Designing a minibinder against a cyclophilin TM1367-like domain

The surface this binder covers on the cyclophilin TM1367-like domain-containing protein is built mostly from strands and their flanking loops. It offers a patch of tryptophan and tyrosine rings, with positively charged side chains alongside. The structures and binding effects described here all come from computation, and experiments might tell a different story.

The target sequence is: MGTLVLIFESVGEVEVELSGKNPKTVEAIIRATPFESRVNLWGDEIYFRTPVKVPQEVGEEVVELGAVAYWPPGDALCVFFGPTPVSRPGEIRPASPVNVIGRVKGDLERLRKVKQGERVRVEYRP

The starting binder, 92 residues long, is: GEEEVRELVASLTPAERRALREAAEQLREQAPEIESPLARRLTQEYVENLLEELAQYDDEEEFTEEEIRQGVAIAPIVNLDYMDEVDELEAQ

This is the structural model for those sequences.
Amino acid sequence: MGTLVLIFESVGEVEVELSGKNPKTVEAIIRATPFESRVNLWGDEIYFRTPVKVPQEVGEEVVELGAVAYWPPGDALCVFFGPTPVSRPGEIRPASPVNVIGRVKGDLERLRKVKQGERVRVEYRP
Amino acid sequence: GEEEVRELVASLTPAERRALREAAEQLREQAPEIESPLARRLTQEYVENLLEELAQYDDEEEFTEEEIRQGVAIAPIVNLDYMDEVDELEAQ
């Protein structure tokens, strides 16, 4: 099982440990790599458009800290490093159900340096 | 443009406009820190126009949880669409 790598202009490489929870979504993301996009911020969530269009698979309404997920309404990848504007106390809540594909490896705090509108590149390393 | 923003805002529900206003205010605070000069200028112009159009609506009512839930996704979608446009313009 390879590694998905998010390369942010501000902080460099962020490695993602892929999970088996949403295998069709994971495969679609891998097949689309490499691709580039622009960062959006929403609370403690980074999200950006992908060329991937897949439906909800195993959708989750609440995710764990460090989750990386695909959000079907926006064809987007999302990285959750804290609460969003719709999170209840003690939870991390996407705008609507997401297909979790993995989790960020290592320290999440550097993600707070990622800026709105900066470029991100997504690569798969077998 | 200004006309596209006006049409977008007019098409939204009150709950959607509330969510978009909150996101636009956050974007206005973040925009000065955008490193690309073109992206920064485009985003600053866009967000001021967006907030101007939103200000023409008085959406001060209380919303049910269902209304909030149905309206919340518009803000991330609008921002994704806008960043696609910025990306396209910078590629020219």
């Amino acid at each position: 099982m390879g590694t998905l790598v998010l390369i942010f202009e501000s902080v460099g490489e962020v490695e993602v440990e892929l999970s088996g929870k949403n295998p069709k979504t994971v495969e679609a993301i891998i097949r689309a790599t490499p691709f580039e996009s622009r960062v959006n911020l929403w609370g403690d969530e980074i999200y950006f458009r992908t060329p991937v269009k897949v439906p909800q698979e195993v959708g989750e309404e609440v995710v764990e800290l460090g989750a990386v997920a695909y959000w079907p309404p926006g064809d987007a990848l999302c990285v959750f490093f804290g609460p969003t504007p719709v999170s209840r106390p003690g939870e991390i809540r996407p705008a609507s159900p997401v297909n979790v594909i993995g989790r960020v490896k290592g320290d999440l705090e550097r993600l707070r340096k990622v800026k709105q509108g900066e470029r991100v590149r997504v690569e798969y390393r077998p | 443009g200004e006309e596209e923003v006006r049409e977008l805002v007019a098409s939204l529900t009150p709950a959607e406009r509330r969510a978009l206003r909150e996101a636009a205010e956050q974007l206005r605070e973040q925009a000065p820190e955008i490193e690309s000069p073109l992206a920064r200028r485009l985003t600053q112009e866009y967000v001021e126009n967006l907030l101007e159009e939103l200000a023409q609506y008085d959406d001060e009512e209380e919303f049910t949880e269902e209304e909030i839930r149905q309206g919340v996704a518009i803000a991330p979608i609008v921002n994704l669409d806008y960043m696609d446009e910025v990306d396209e313009l910078e590629a020219q």

The binder meets the target mainly through helix 4. Its V72, A73, P76, I77 and L80 lie along the target's aromatic patch of W42, Y47 and W71. Further along, binder D81 and D84 form salt bridges with target R49, and binder D87 and E90 with target R38. Helix 2 adds contacts around target L41, K115 and Q116. Every swap below is in the binder, and each mutant is built on, and compared with, the best design so far.

The first mutant, A73S with D87N, is predicted to weaken binding sharply. Binder A73 rests on target W71 and D87 pairs with target R38, so the swaps put a hydroxyl beside an aromatic ring and remove a complementary charge. The mutant has no reliable docked structure, and I cannot say which change matters.

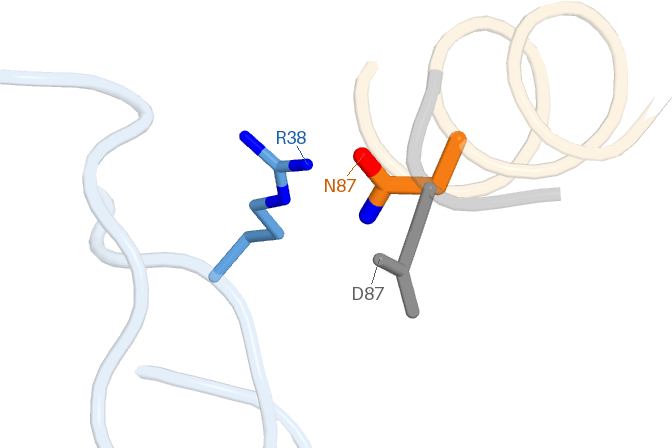
D87N is shown with target R38; in the close-ups the old side chain is gray, the new one orange and the target's residues blue. Here and below, any dashes link polar atoms that lie close in one sampled model; a bond that most other predictions lack is treated as absent in the text.

A73F with E90Y also underperforms badly in silico. A large ring replaces the methyl group against target W71, and tyrosine cannot keep the salt bridge to target R38. Crowding or lost charge could be responsible, but again the model settles on no convincing arrangement.

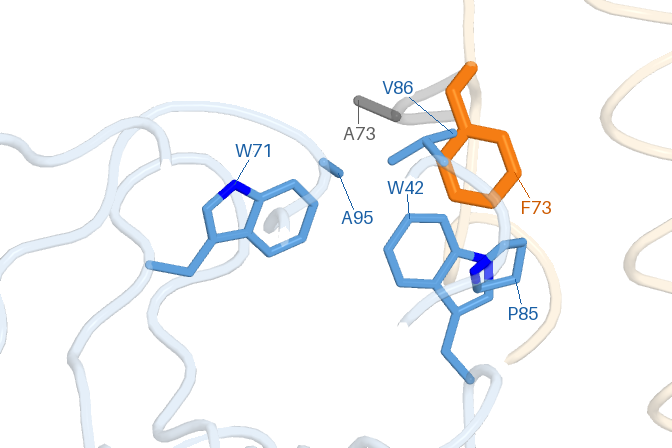
A73F, laid onto the earlier design's pose, is shown with target W42, W71, V86 and A95.

Q30S, A75S and E90D together come out far behind in the prediction. In the starting design, binder Q30 lies against target L41, A75 grazes target Y47, and E90 reaches target R38. Two swaps shorten side chains and one adds polarity, but the mutant's placement is too uncertain to reveal any new contacts.

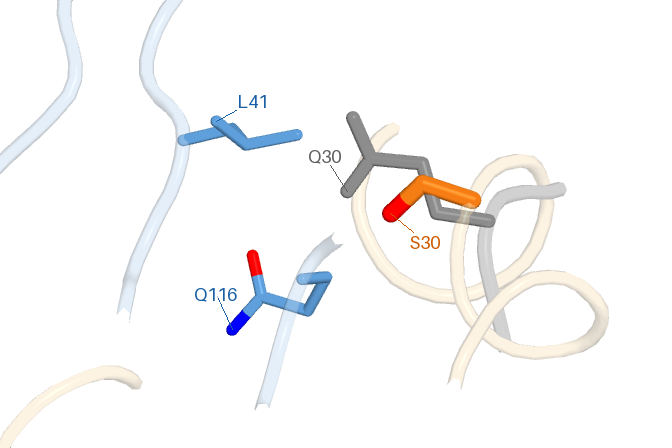
Q30S, laid onto the earlier design's pose, is shown with target L41 and Q116.

I77M with D87Q is predicted to be neutral. Methionine keeps isoleucine's contact with target W71 and extends to target P73 and G74, while glutamine stays against target R38 without the salt bridge. The changes may offset each other, or both may be minor. The starting design stays in place.

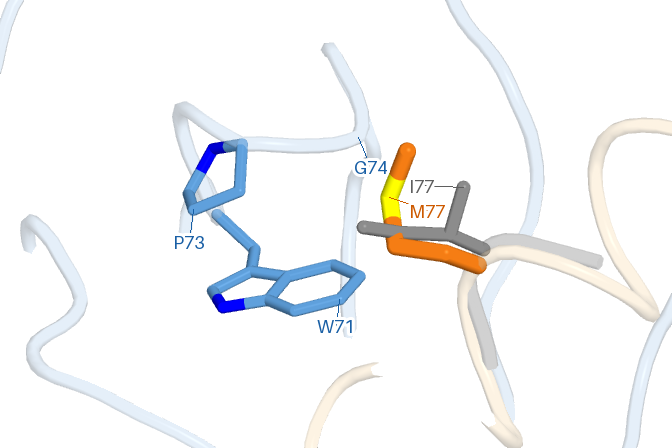
I77M is shown with target W71, P73 and G74.

A73I with I74L is predicted to strengthen binding. Where alanine touches only target W71, isoleucine also reaches target P73 and S96. Binder I77 picks up target P73 as well, though binder P76 loses target W42. Position 74 has no lasting target contact either way, so fuller nonpolar packing at 73 is the likelier explanation, although it is not tested alone. Both swaps are carried forward.

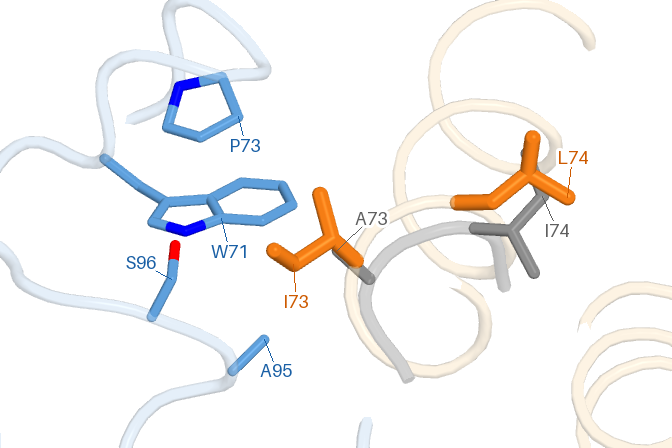
A73I and I74L are shown with target W71, P73, A95 and S96.

Q30D with E90W underperforms in silico. Position 30 trades target L41 for Q116. In the best design so far, binder E90 forms salt bridges with both target R38 and R119, whereas tryptophan merely leans on R38. A ring is probably a poor substitute for an acid between these arginines.

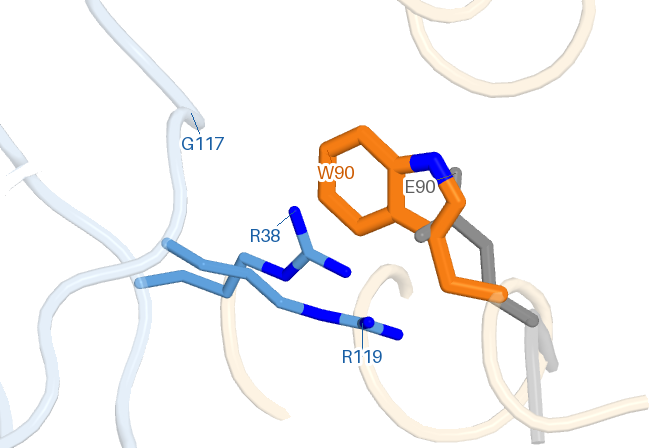
E90W is shown with target R38, G117 and R119.

The pairing of I77V and M83W is predicted to be deleterious. Valine keeps target W71 but no longer reaches target P73. Tryptophan keeps methionine's contact with target R38, adds target G117 and hydrogen-bonds to target N40, and binder N79 gains a hydrogen bond to target Y47. However, binder I34, L80 and D84 lose packing against target Q116, A76 and R49, respectively. The new contacts may come at the expense of the surrounding fit.

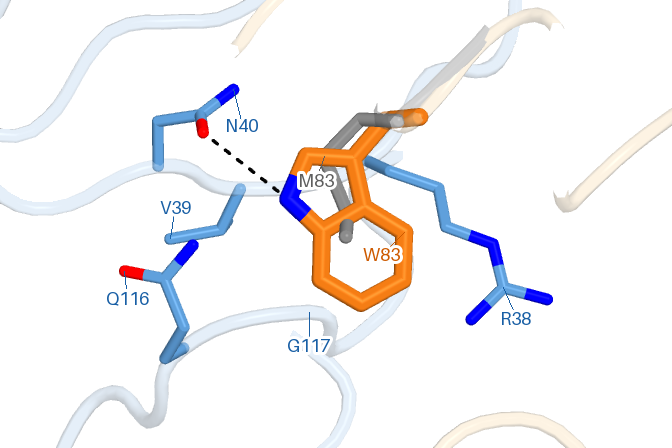
M83W is shown with target R38, N40, Q116 and G117.

E16K with A23M, both in helix 2, comes out ahead in the prediction. Alanine makes no steady contact, but methionine reaches target W42, and its flexible, nonpolar side chain is well suited to an indole ring. Position 16 stays off the interface, though its charge reversal could contribute indirectly. This becomes the best design so far.

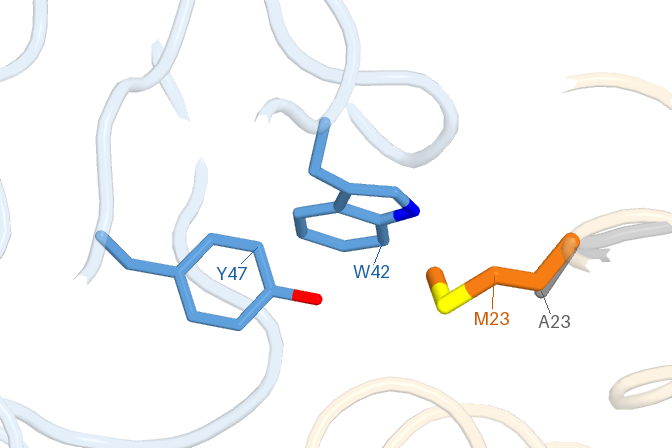
A23M is shown with target W42 and Y47.

Combining P76L, I77V and L80P is predicted to weaken binding. Leucine at 76 keeps target Y47 and W71, adding target W42 and a backbone hydrogen bond to Y47, and valine keeps the contacts at 77. But binder L80 lies against target Y47, F48, R49, G74 and A76, while proline touches only N40 and R49. Binder V72 and D84 also lose packing, though M83 gains target G117. I suspect the proline, which vacates much of that site and may distort the helix.

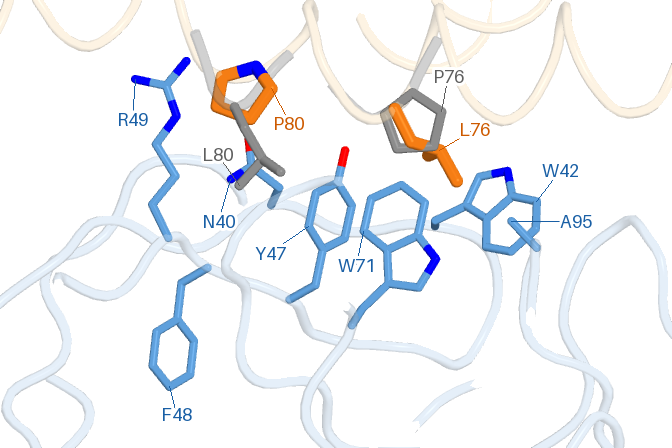
L80P and P76L are shown with target N40, W42, Y47, F48, R49 and W71.

The mutant with E61G, N79F and Y82F outperforms the best design so far in silico. Position 61, in a loop, and position 82, in helix 4, make no steady target contact, and position 79 only brushes target N40 and Y47 before and after. Binder P76 regains its backbone hydrogen bond to target Y47, but the swapped side chains' contacts do not explain the gain. All three are kept.

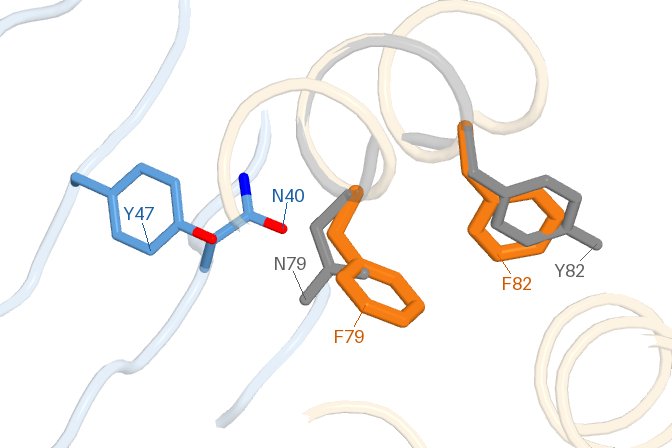
N79F and Y82F are shown with target N40 and Y47.

I73Q with I77A is predicted to be strongly deleterious. Both isoleucines cover target W71 and P73; one becomes polar and the other shrinks to a methyl group. No dependable complex emerges, which is consistent with this patch needing nonpolar cover.

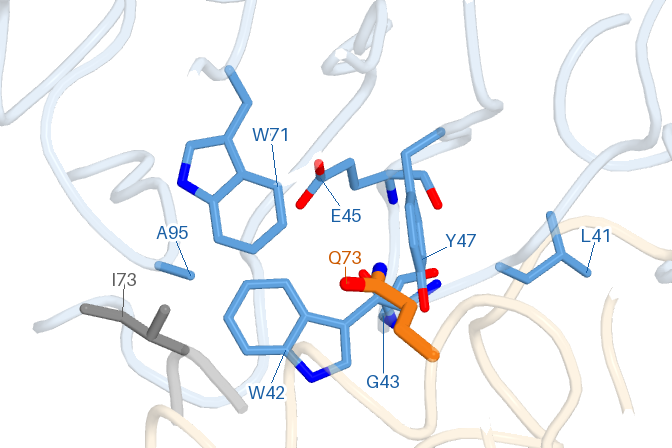
I73Q, laid onto the earlier design's pose, is shown with target W42, Y47, W71 and A95.

I34T, V72I and D84E together come out behind in the prediction. Threonine gives up the contact that binder loop residue I34 makes with target Q116, while binder A39 gains target G117. Position 72 still touches target W42, V86 and A95, and position 84 still pairs with target R49. The loop contact is the visible loss, but the two longer side chains might also fit less comfortably.

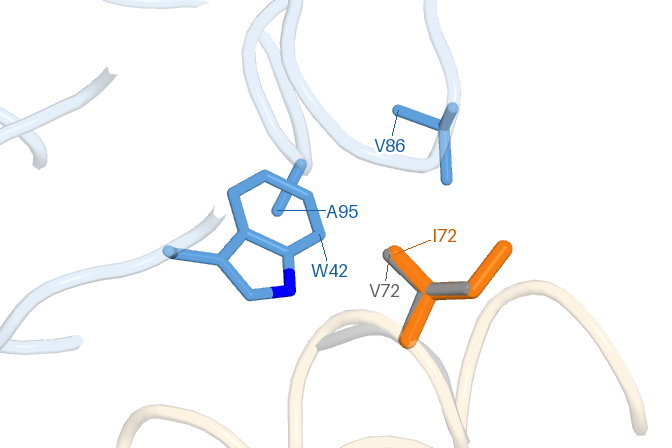
V72I is shown with target W42, V86 and A95.

With V72L, L80N and D84T, the design underperforms by a wide margin in silico. Leucine at 72 keeps target V86 but loses W42 and A95. Asparagine at 80 hydrogen-bonds to target N40 and the backbone of target G74, but no longer packs against F48 or A76. Threonine reduces the salt bridge with target R49 to a hydrogen bond. The new polar bonds apparently cannot repay the lost packing and charge pairing.

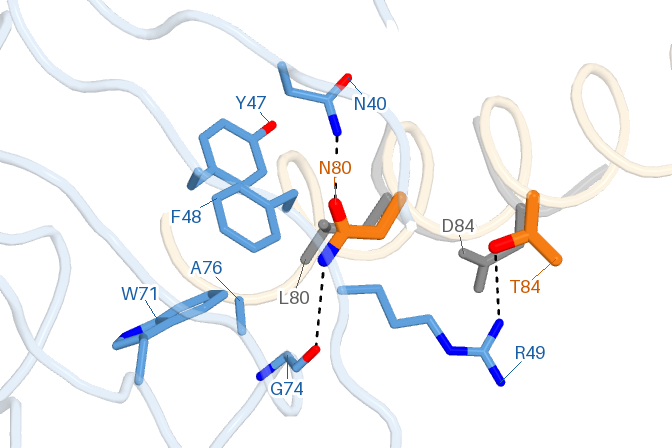
L80N and D84T are shown with target N40, Y47, F48, R49, G74 and A76.

I77Y with M83Y is predicted to weaken binding greatly. Tyrosine at 77 touches target P73 and G74 but leaves W71, and binder I73 loses target P73. Tyrosine at 83 keeps target R38 and G117, adding N40 and a hydrogen bond to Q116. As with M83W, extra contacts at 83 accompany losses elsewhere, though both mutants also alter position 77.

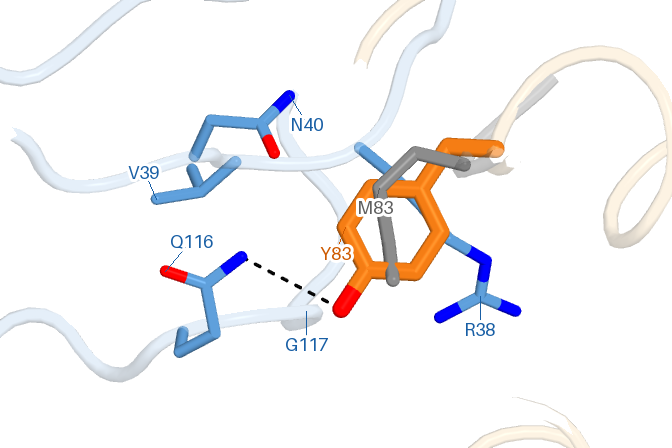
M83Y is shown with target R38, N40, Q116 and G117.

L80H with D87N comes out far behind in the prediction. Histidine keeps most of leucine's neighbours, loses target A76, and hydrogen-bonds to target N40 and the G74 backbone, much as asparagine does. At 87, the salt bridge to target R38 becomes a hydrogen bond. Burying a polar ring in place of leucine may be the greater cost.

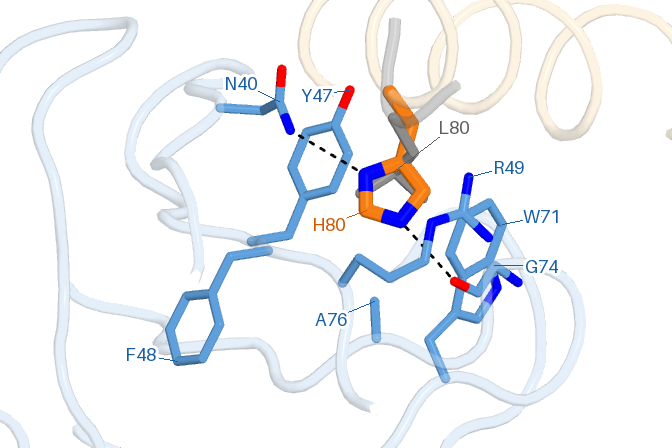
L80H is shown with target N40, Y47, F48, R49, G74 and A76.

M23Q with D87N is predicted to leave binding about the same, and is not adopted. Glutamine still lies on target W42 and adds a hydrogen bond to target Y47, while N87 again hydrogen-bonds to target R38. Unless glutamine is masking a loss, D87N is tolerable, which points to L80H and A73S as the likelier causes of the large drops in their mutants.

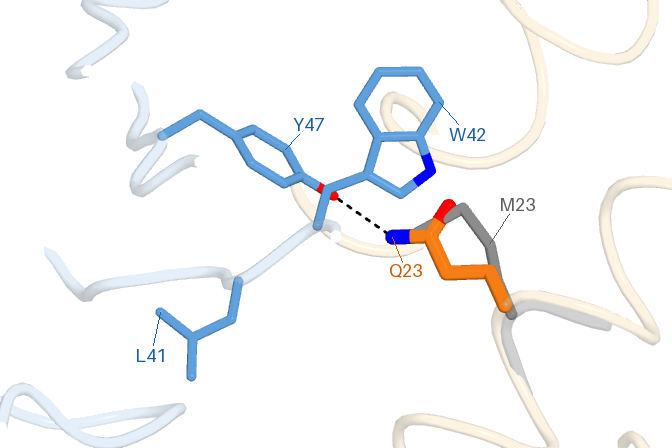
M23Q is shown with target L41, W42 and Y47.

The best design overall carries E16K, A23M, E61G, A73I, I74L, N79F and Y82F. It comes out far ahead of the starting design in the prediction, with a confidently modelled interface.

Its sequence is: GEEEVRELVASLTPAKRRALREMAEQLREQAPEIESPLARRLTQEYVENLLEELAQYDDEGEFTEEEIRQGVILAPIVFLDFMDEVDELEAQ

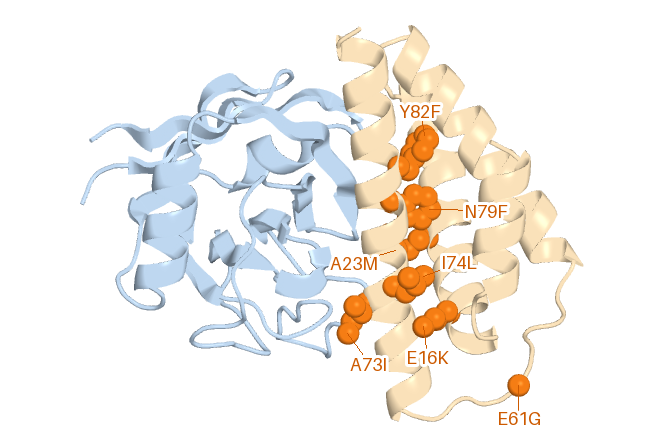
The final complex is shown with the target pale blue, the binder pale orange and the side chains that differ from the start as orange spheres.

For this target, the predictions favor a helix that lays medium-sized nonpolar side chains along the aromatic patch, though these preferences are inferred from swaps made in groups. That means valine at binder position 72 against target W42, V86 and A95, isoleucines at 73 and 77 over target W71 and P73, proline at 76 on target Y47, and leucine at 80 beside target Y47, F48 and R49. Methionine seems acceptable at 77. From outside that helix, the favored design reaches target W42 with methionine at 23, where glutamine also appears to serve, and target Q116 with isoleucine at 34.

The predictions also favor keeping acids opposite the target's arginines, with binder D81 and D84 facing R49 and E90 facing R38, while position 87 appears to accept a neutral amide. They argue against polar residues at 73 or 80, proline at 80, shrinking 77, and bulky rings at 73, 77, 83 or 90, even where such swaps offer new hydrogen bonds.